Scientist: The surface this nanobody covers is a stretch of strands and neighboring loops on a BolA family transcriptional regulator from Gammaproteobacteria.

The target is: MTKDQIRDLIQAGLPNAQVDVRGDDGQHFEAVVICPDFAGKMPIAQHRMVYATLGDKMGRDIHALQLTTRAAP

The starting nanobody is: QVQLVESGGGLVQAGGSLRLSCAASGFTIRNGFVAWYRQAPGKEREWVAAISLYGGSTRYADSVKGRFTISRDNAKNTVYLQMNSLKPEDTAVYYCNVMRVGPSLEVEDYWGQGTQVTVSA

In silico complex, binder last:
Amino acid sequence: MTKDQIRDLIQAGLPNAQVDVRGDDGQHFEAVVICPDFAGKMPIAQHRMVYATLGDKMGRDIHALQLTTRAAP
Amino acid sequence: QVQLVESGGGLVQAGGSLRLSCAASGFTIRNGFVAWYRQAPGKEREWVAAISLYGGSTRYADSVKGRFTISRDNAKNTVYLQMNSLKPEDTAVYYCNVMRVGPSLEVEDYWGQGTQVTVSA
Repeated sequence: MTKDQIRDLIQAGLPNAQVDVRGDDGQHFEAVVICPDFAGKMPIAQHRMVYATLGDKMGRDIHALQLTTRAAP
Repeated sequence: QVQLVESGGGLVQAGGSLRLSCAASGFTIRNGFVAWYRQAPGKEREWVAAISLYGGSTRYADSVKGRFTISRDNAKNTVYLQMNSLKPEDTAVYYCNVMRVGPSLEVEDYWGQGTQVTVSA
């Protein structure tokens, strides 16, 4: 998968988020996700919400994804 | 080089109105979540209002709903807080906050210096 495909999947599942993805080598991806829907949730729950947008592709088509998440104010 | 500058605070009688401005320089405010917070003497800072990316949706604390309106003018790189029907309880320093994904794929979290609002009975 490409970084743009990953960004688009996350954005589709979290419409209120700001999403940016880097992965110039096509192997190791980094994503930053800022979303108001993260409010009141622990970081692990926020990460699970992001992983849910990727479904089966996480582990199949995406083997390395580093996440940074923040609740929007 | 990044700055947020609040303005428009002052002294006003109860029932009056003020419009606060938060002008950004050194970055494009359109690409950020913007919120207003306030802090009264001896109290914790409280969230007041927020506006989403691209100005699509707004949220308000219950204490200000129906009286305050947050808006964004991306052409002026500025966010506003229109405050109507002001009460002495609204007396506080008001702060603008911007949170965004920065160009180095980092969360950026900027605060202004604040503007004093004083509402007299």

Colleague: Every structure and outcome here is computed, with no experiment behind it. Numbering is sequential along each chain, not an antibody scheme. Mutations are always in the binder, and each mutant is compared with the parent, the best design so far.

Scientist: Binder N31 and L53 touch target Q18, F33 lies against target Q18, I34, P36, A72 and P73, and L105 covers target D20, R22, E30 and V32. Do N31R, F33V, L53I and L105G improve binding, or are they a liability?

Colleague: They're a severe predicted liability, and no reliable pose emerges. Shrinking two broadly contacting side chains may be responsible.

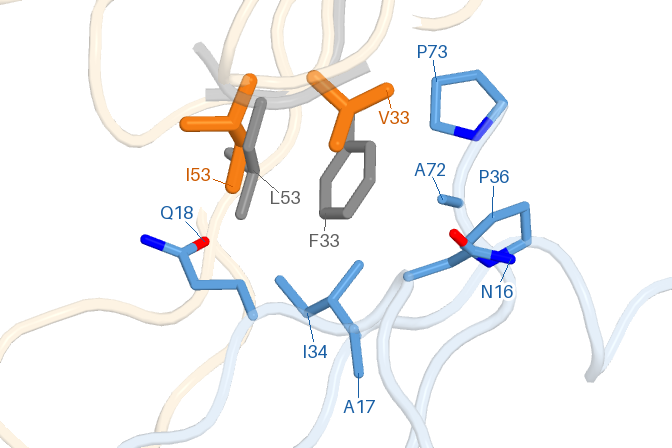
F33V and L53I on the parent's pose near target Q18 and I34, with old side chains gray, new ones orange and target residues blue. Here and below, any dashes link polar atoms that lie close in one sampled model; a bond that most other predictions lack is treated as absent in the text.

Scientist: Y54, in CDR2, has no steady contact. Does Y54K retain, exceed or fall short of the parent's binding?

Colleague: It's predicted to exceed it, and becomes the parent. The lysine hydrogen-bonds to target Q11, probably helped by its flexible reach.

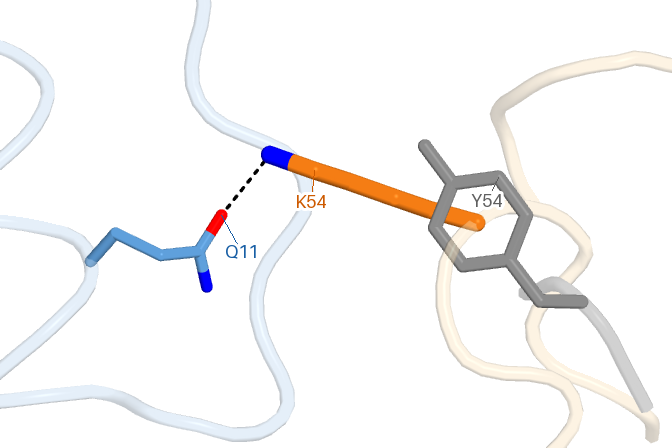
Y54K beside target Q11.

Scientist: N31T, F33L, L105G and V107A change residues touching target Q18, P73, V32 and I34, respectively. Do they improve, impair or maintain binding?

Colleague: They likely impair it greatly. The binder finds no convincing placement, perhaps because so much nonpolar surface is removed.

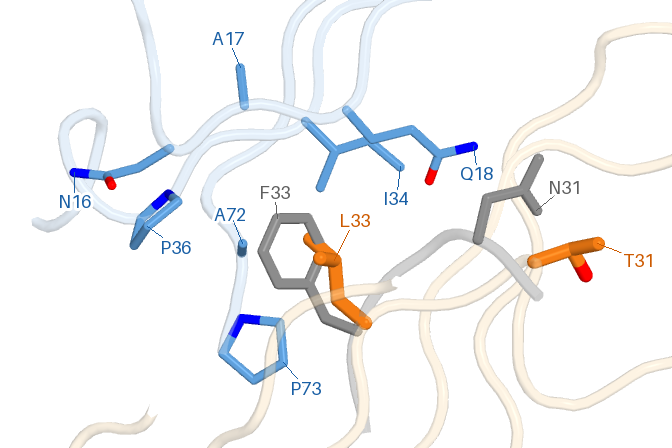
F33L and N31T on the parent's pose near target Q18 and I34.

Scientist: V107, in CDR3, rests against target I34 and R70. Does binding survive V107G intact?

Colleague: No, predicted binding weakens sharply, with no dependable pose. Glycine removes the packing side chain and may also loosen the loop.

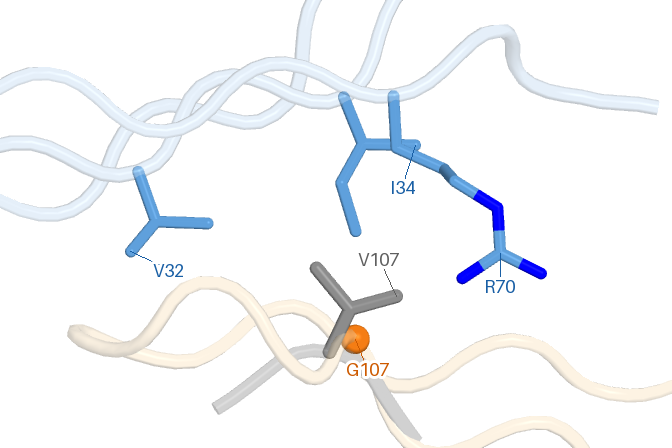
V107G on the parent's pose near target V32, I34 and R70.

Scientist: N31 and the G32 backbone contact target Q18, S104 grazes target R22, and L105 covers the strands. Are N31E, G32R, S104D and L105F an improvement or a liability?

Colleague: A large predicted liability. R32 forms a salt bridge with target D20, and F105 adds target V21 and A31. But binder F33, A35 and M99 all lose target P73, which may outweigh those gains.

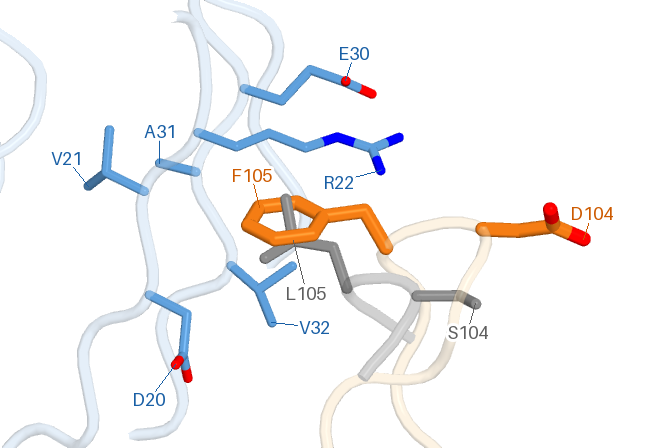
L105F and S104D near target D20, R22 and V32.

Scientist: A35, in CDR1, touches target P73. Does A35N retain, exceed or fall short of the parent's binding?

Colleague: It falls far short in the prediction. N35 still meets target P73, but binder F33 and M99 lose that proline, and M99 also loses target I34. A larger, polar side chain probably disturbs this snug nonpolar site.

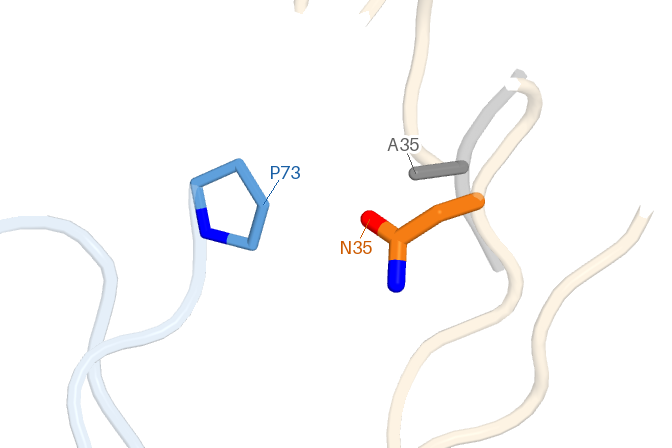
A35N beside target P73.

Scientist: N31 touches target Q18, N97 grazes target P73, and V101 and L105 share target D20 and V32. What's your estimate for N31D, N97M, V101R and L105V?

Colleague: They likely impair binding greatly. R101 forms salt bridges with target D20 and E30 but sits near the positive R22. The pose shifts, and binder A35 and M99 lose target P73. The new charge pairs seem a poor substitute for the original fit.

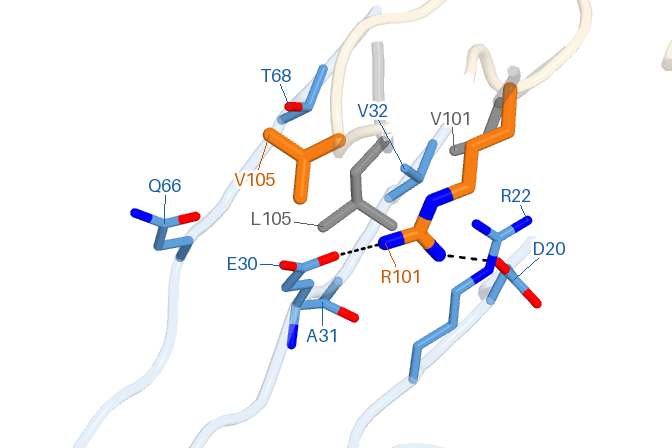
V101R and L105V near target D20, R22 and E30, with the parent overlaid on the new pose.

Scientist: S52 has no steady partner, L105 covers the strands, and V107 meets target I34 and R70. Does binding survive S52N, L105F and V107I intact?

Colleague: Yes, and it's predicted to improve, so all three carry forward. N52 hydrogen-bonds to target Q18 and the N16 backbone, F105 adds target V21 and A31, and I107 adds target V32. Fuller packing and new hydrogen bonds plausibly help, though no mutation is isolated. L105F also appeared in a losing mutant, so its companions matter.

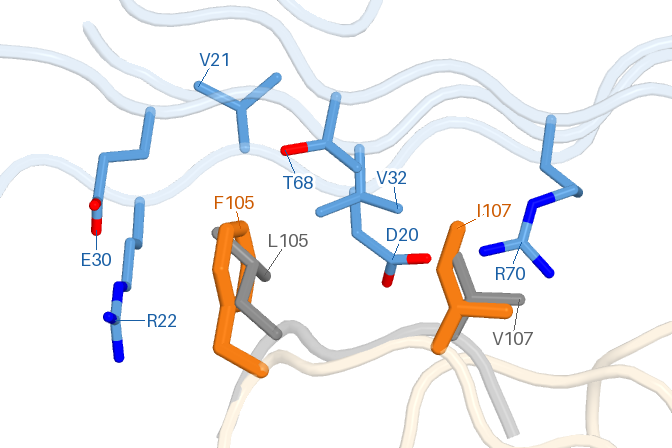
L105F and V107I near target R22, V32 and R70.

Scientist: The G32 backbone bonds to target Q18, R59 holds target P36 and the P73 backbone, and F105 spans the strands. Do G32T, R59H and F105Y improve binding, or are they a liability?

Colleague: A major predicted liability. T32 and H59 make no steady contact, and Y105 loses target E30, A31 and V32. Binder Y37 and W47 also release target P73, so the damage seems spread across the interface.

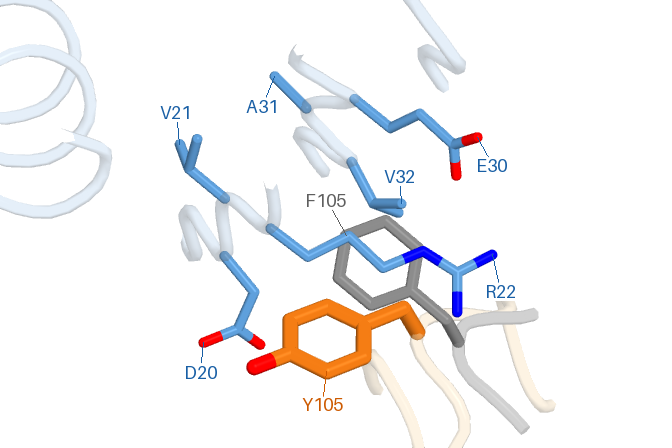
F105Y near target D20, R22 and V32.

Scientist: L53 only brushes target Q18. Does L53D retain, exceed or fall short of the parent's binding?

Colleague: Its modelled binding falls far short. D53 settles against target Q18, but nearby hydrogen bonds rearrange, and binder F33 and A35 lose target P73. Accommodating a charge here may disturb CDR1.

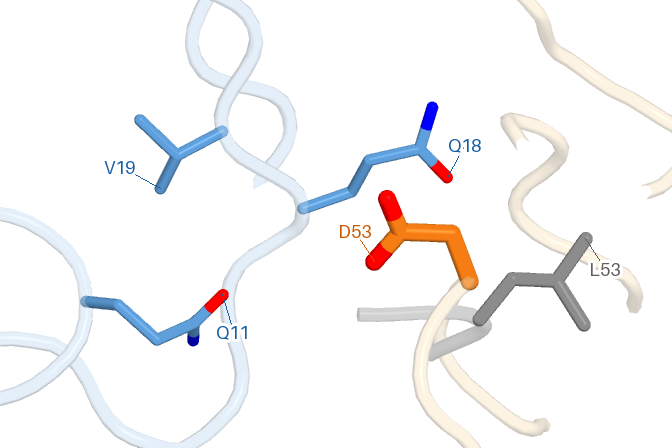
L53D near target Q11 and Q18, with the parent overlaid on the new pose.

Scientist: K54 contacts target Q11 and Q18, M99 meets target I34, R70 and P73, and V101 meets target D20 and V32. Would K54L, M99Y and V101Y improve, impair or maintain binding?

Colleague: They likely impair it severely, leaving no trustworthy pose. Two rigid rings may crowd the strands, and leucine cannot make lysine's hydrogen bond.

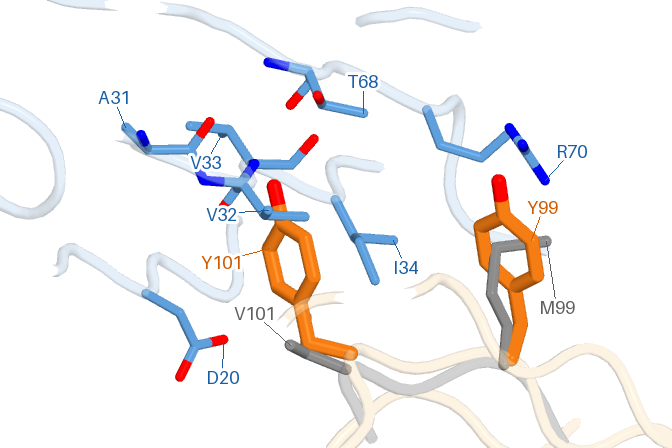
M99Y and V101Y on the parent's pose near target D20, V32 and I34.

Scientist: A50 grazes target P73, L53 grazes target Q18, G55 has no steady contact, and V101 meets target D20 and V32. Does binding survive A50G, L53A, G55N and V101T?

Colleague: Yes, and predicted binding improves, making this the parent. T101 keeps valine's contacts and hydrogen-bonds to target D20, while the other three hardly touch the target. Binder F33 gains target A17 and I107 gains target T68, although K54 loses its bond to target Q11. Threonine's valine-like shape plus a hydroxyl is a plausible explanation, but the credit belongs to the set.

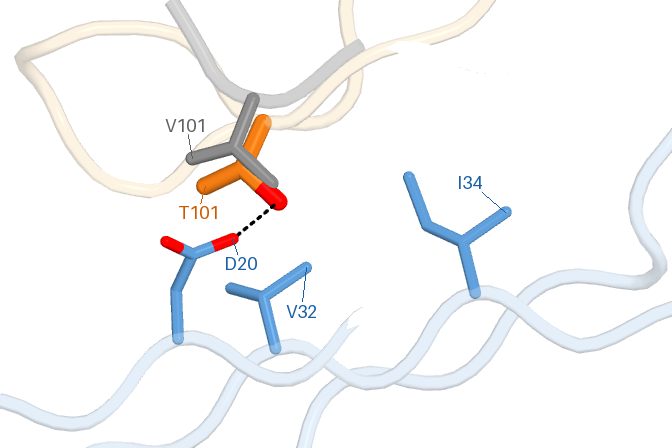
V101T near target D20, V32 and I34.

Scientist: F33 reaches from target A17 to P73, N52 bonds to target Q18, T101 bonds to target D20, and S104 brushes target R22. Are F33L, N52V, T101Y and S104K an improvement or a liability?

Colleague: A large predicted liability, with the binder's placement uncertain. Replacing the F33 ring and two compact hydrogen-bonding residues probably costs too much.

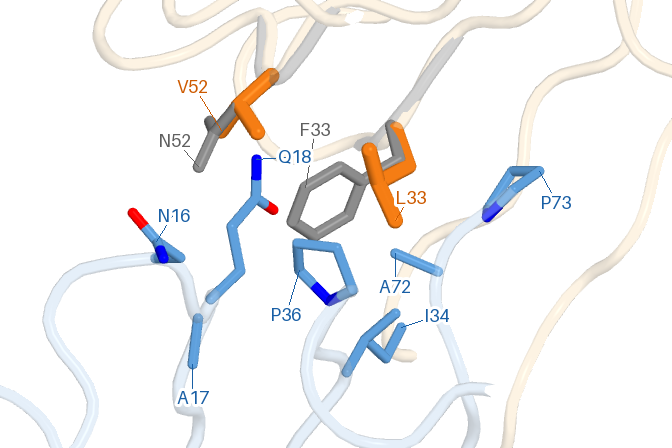
F33L and N52V on the parent's pose near target A17, Q18 and P73.

Scientist: G50 scarcely reaches target P73. Does G50D retain, exceed or fall short of the parent's binding?

Colleague: It's predicted to fall far short. D50 presses against target P73, but binder R59 loses its hydrogen bond there and M99 its packing. The carboxylate seems to intrude on the proline's other partners.

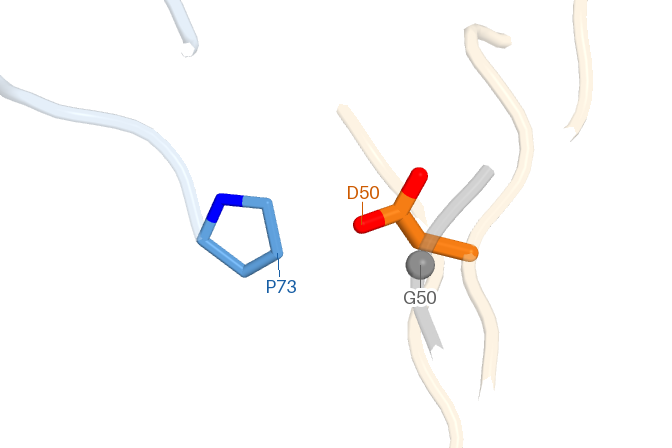
G50D beside target P73.

Scientist: F33 and F105 pack broadly, R100 grazes target I34, and T101 bonds to target D20. What's your estimate for F33H, R100N, T101Q and F105E?

Colleague: They likely impair binding greatly, and no credible pose results. Making both phenylalanines polar probably strips away important hydrophobic contact.

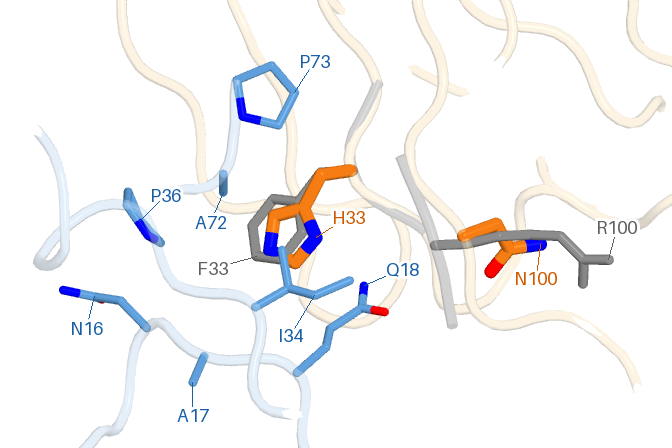
F33H and R100N on the parent's pose near target Q18, I34 and P73.

Scientist: F33L, T101Q and S104F alter residues that meet target P73, bond to D20 and brush R22, respectively. Does binding survive intact?

Colleague: No, it's expected to weaken drastically. Without a reliable pose the cause is unclear, though F33L recurs among the losing mutants.

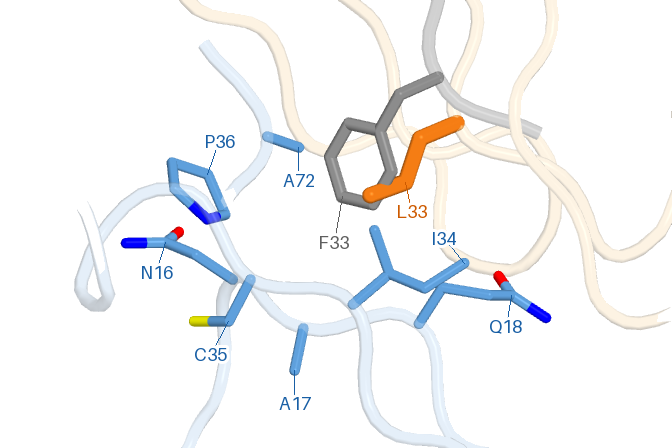
F33L near target Q18, I34 and P36.

Scientist: N52 rests against target Q18 and hydrogen-bonds to it. Does N52R improve binding, or is it a liability?

Colleague: Neither; it's about neutral in the prediction, so the parent stays. R52 bonds to target Q11, Q18 and the A17 backbone, but binder G32 loses its bond to target Q18, and F33 loses target A17. Gains and losses may cancel.

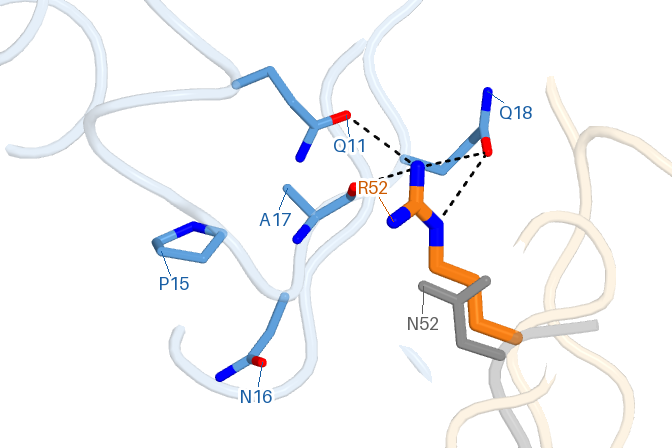
N52R near target Q11, A17 and Q18.

Scientist: F33 touches target A17, Q18, I34, P36, A72 and P73. Does F33L alone retain, exceed or fall short of the parent's binding?

Colleague: Its computed binding falls far short. Leucine keeps only target Q18 and I34. Binder G32 and N52 lose their bonds to target Q18, and M99 loses target P73. The broad ring apparently bridges these surfaces and steadies its neighbors.

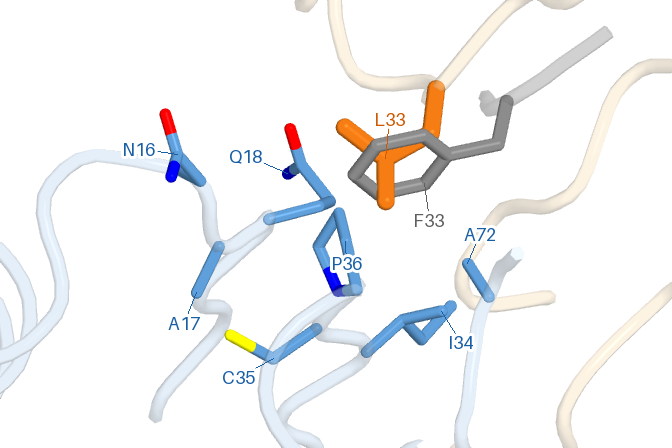
F33L near target A17, Q18, I34 and A72.

Scientist: Which design is best overall?

Colleague: The one carrying A50G, S52N, L53A, Y54K, G55N, V101T, L105F and V107I. It has a confidently modelled interface and is predicted to be far better than the start.

Its sequence is: QVQLVESGGGLVQAGGSLRLSCAASGFTIRNGFVAWYRQAPGKEREWVAGINAKNGSTRYADSVKGRFTISRDNAKNTVYLQMNSLKPEDTAVYYCNVMRTGPSFEIEDYWGQGTQVTVSA

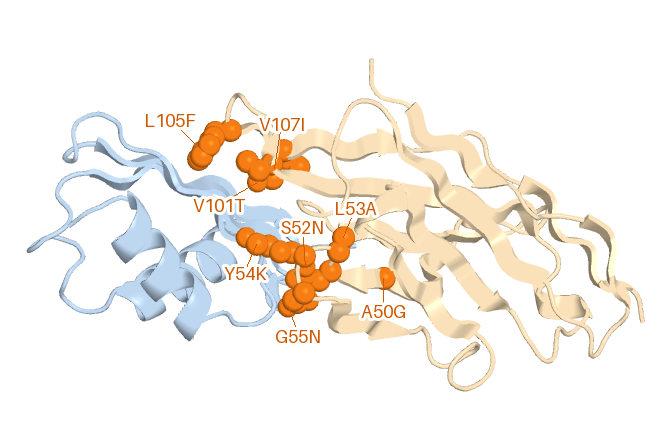
The final complex, with the target pale blue, the binder pale orange and side chains that differ from the start as orange spheres.

Scientist: So what does this target want from a binder?

Colleague: The predictions favor close packing around target I34 and P73. On the binder, that means phenylalanine at 33, flexible methionine at 99 and small residues at 35 and 50, with framework Y37 and W47 against the proline and R59 bonding to its backbone.

Along the strands, they favor phenylalanine at binder 105, a branched hydrophobic residue at 107 and compact threonine at 101, bonding to target D20. Target Q18 takes hydrogen bonds from the binder's G32 backbone and from asparagine or arginine at 52. Several of these preferences rest on grouped mutations. Lysine at 54 helps on its own, though its bond to target Q11 doesn't persist.

The predictions argue against shrinking binder F33, stripping the side chain from 107, asparagine at 35, aspartate at 50 or 53 and, less certainly, bulky residues at 101. They also disfavor new salt bridges or hydrogen bonds that come at the expense of the packing around target P73.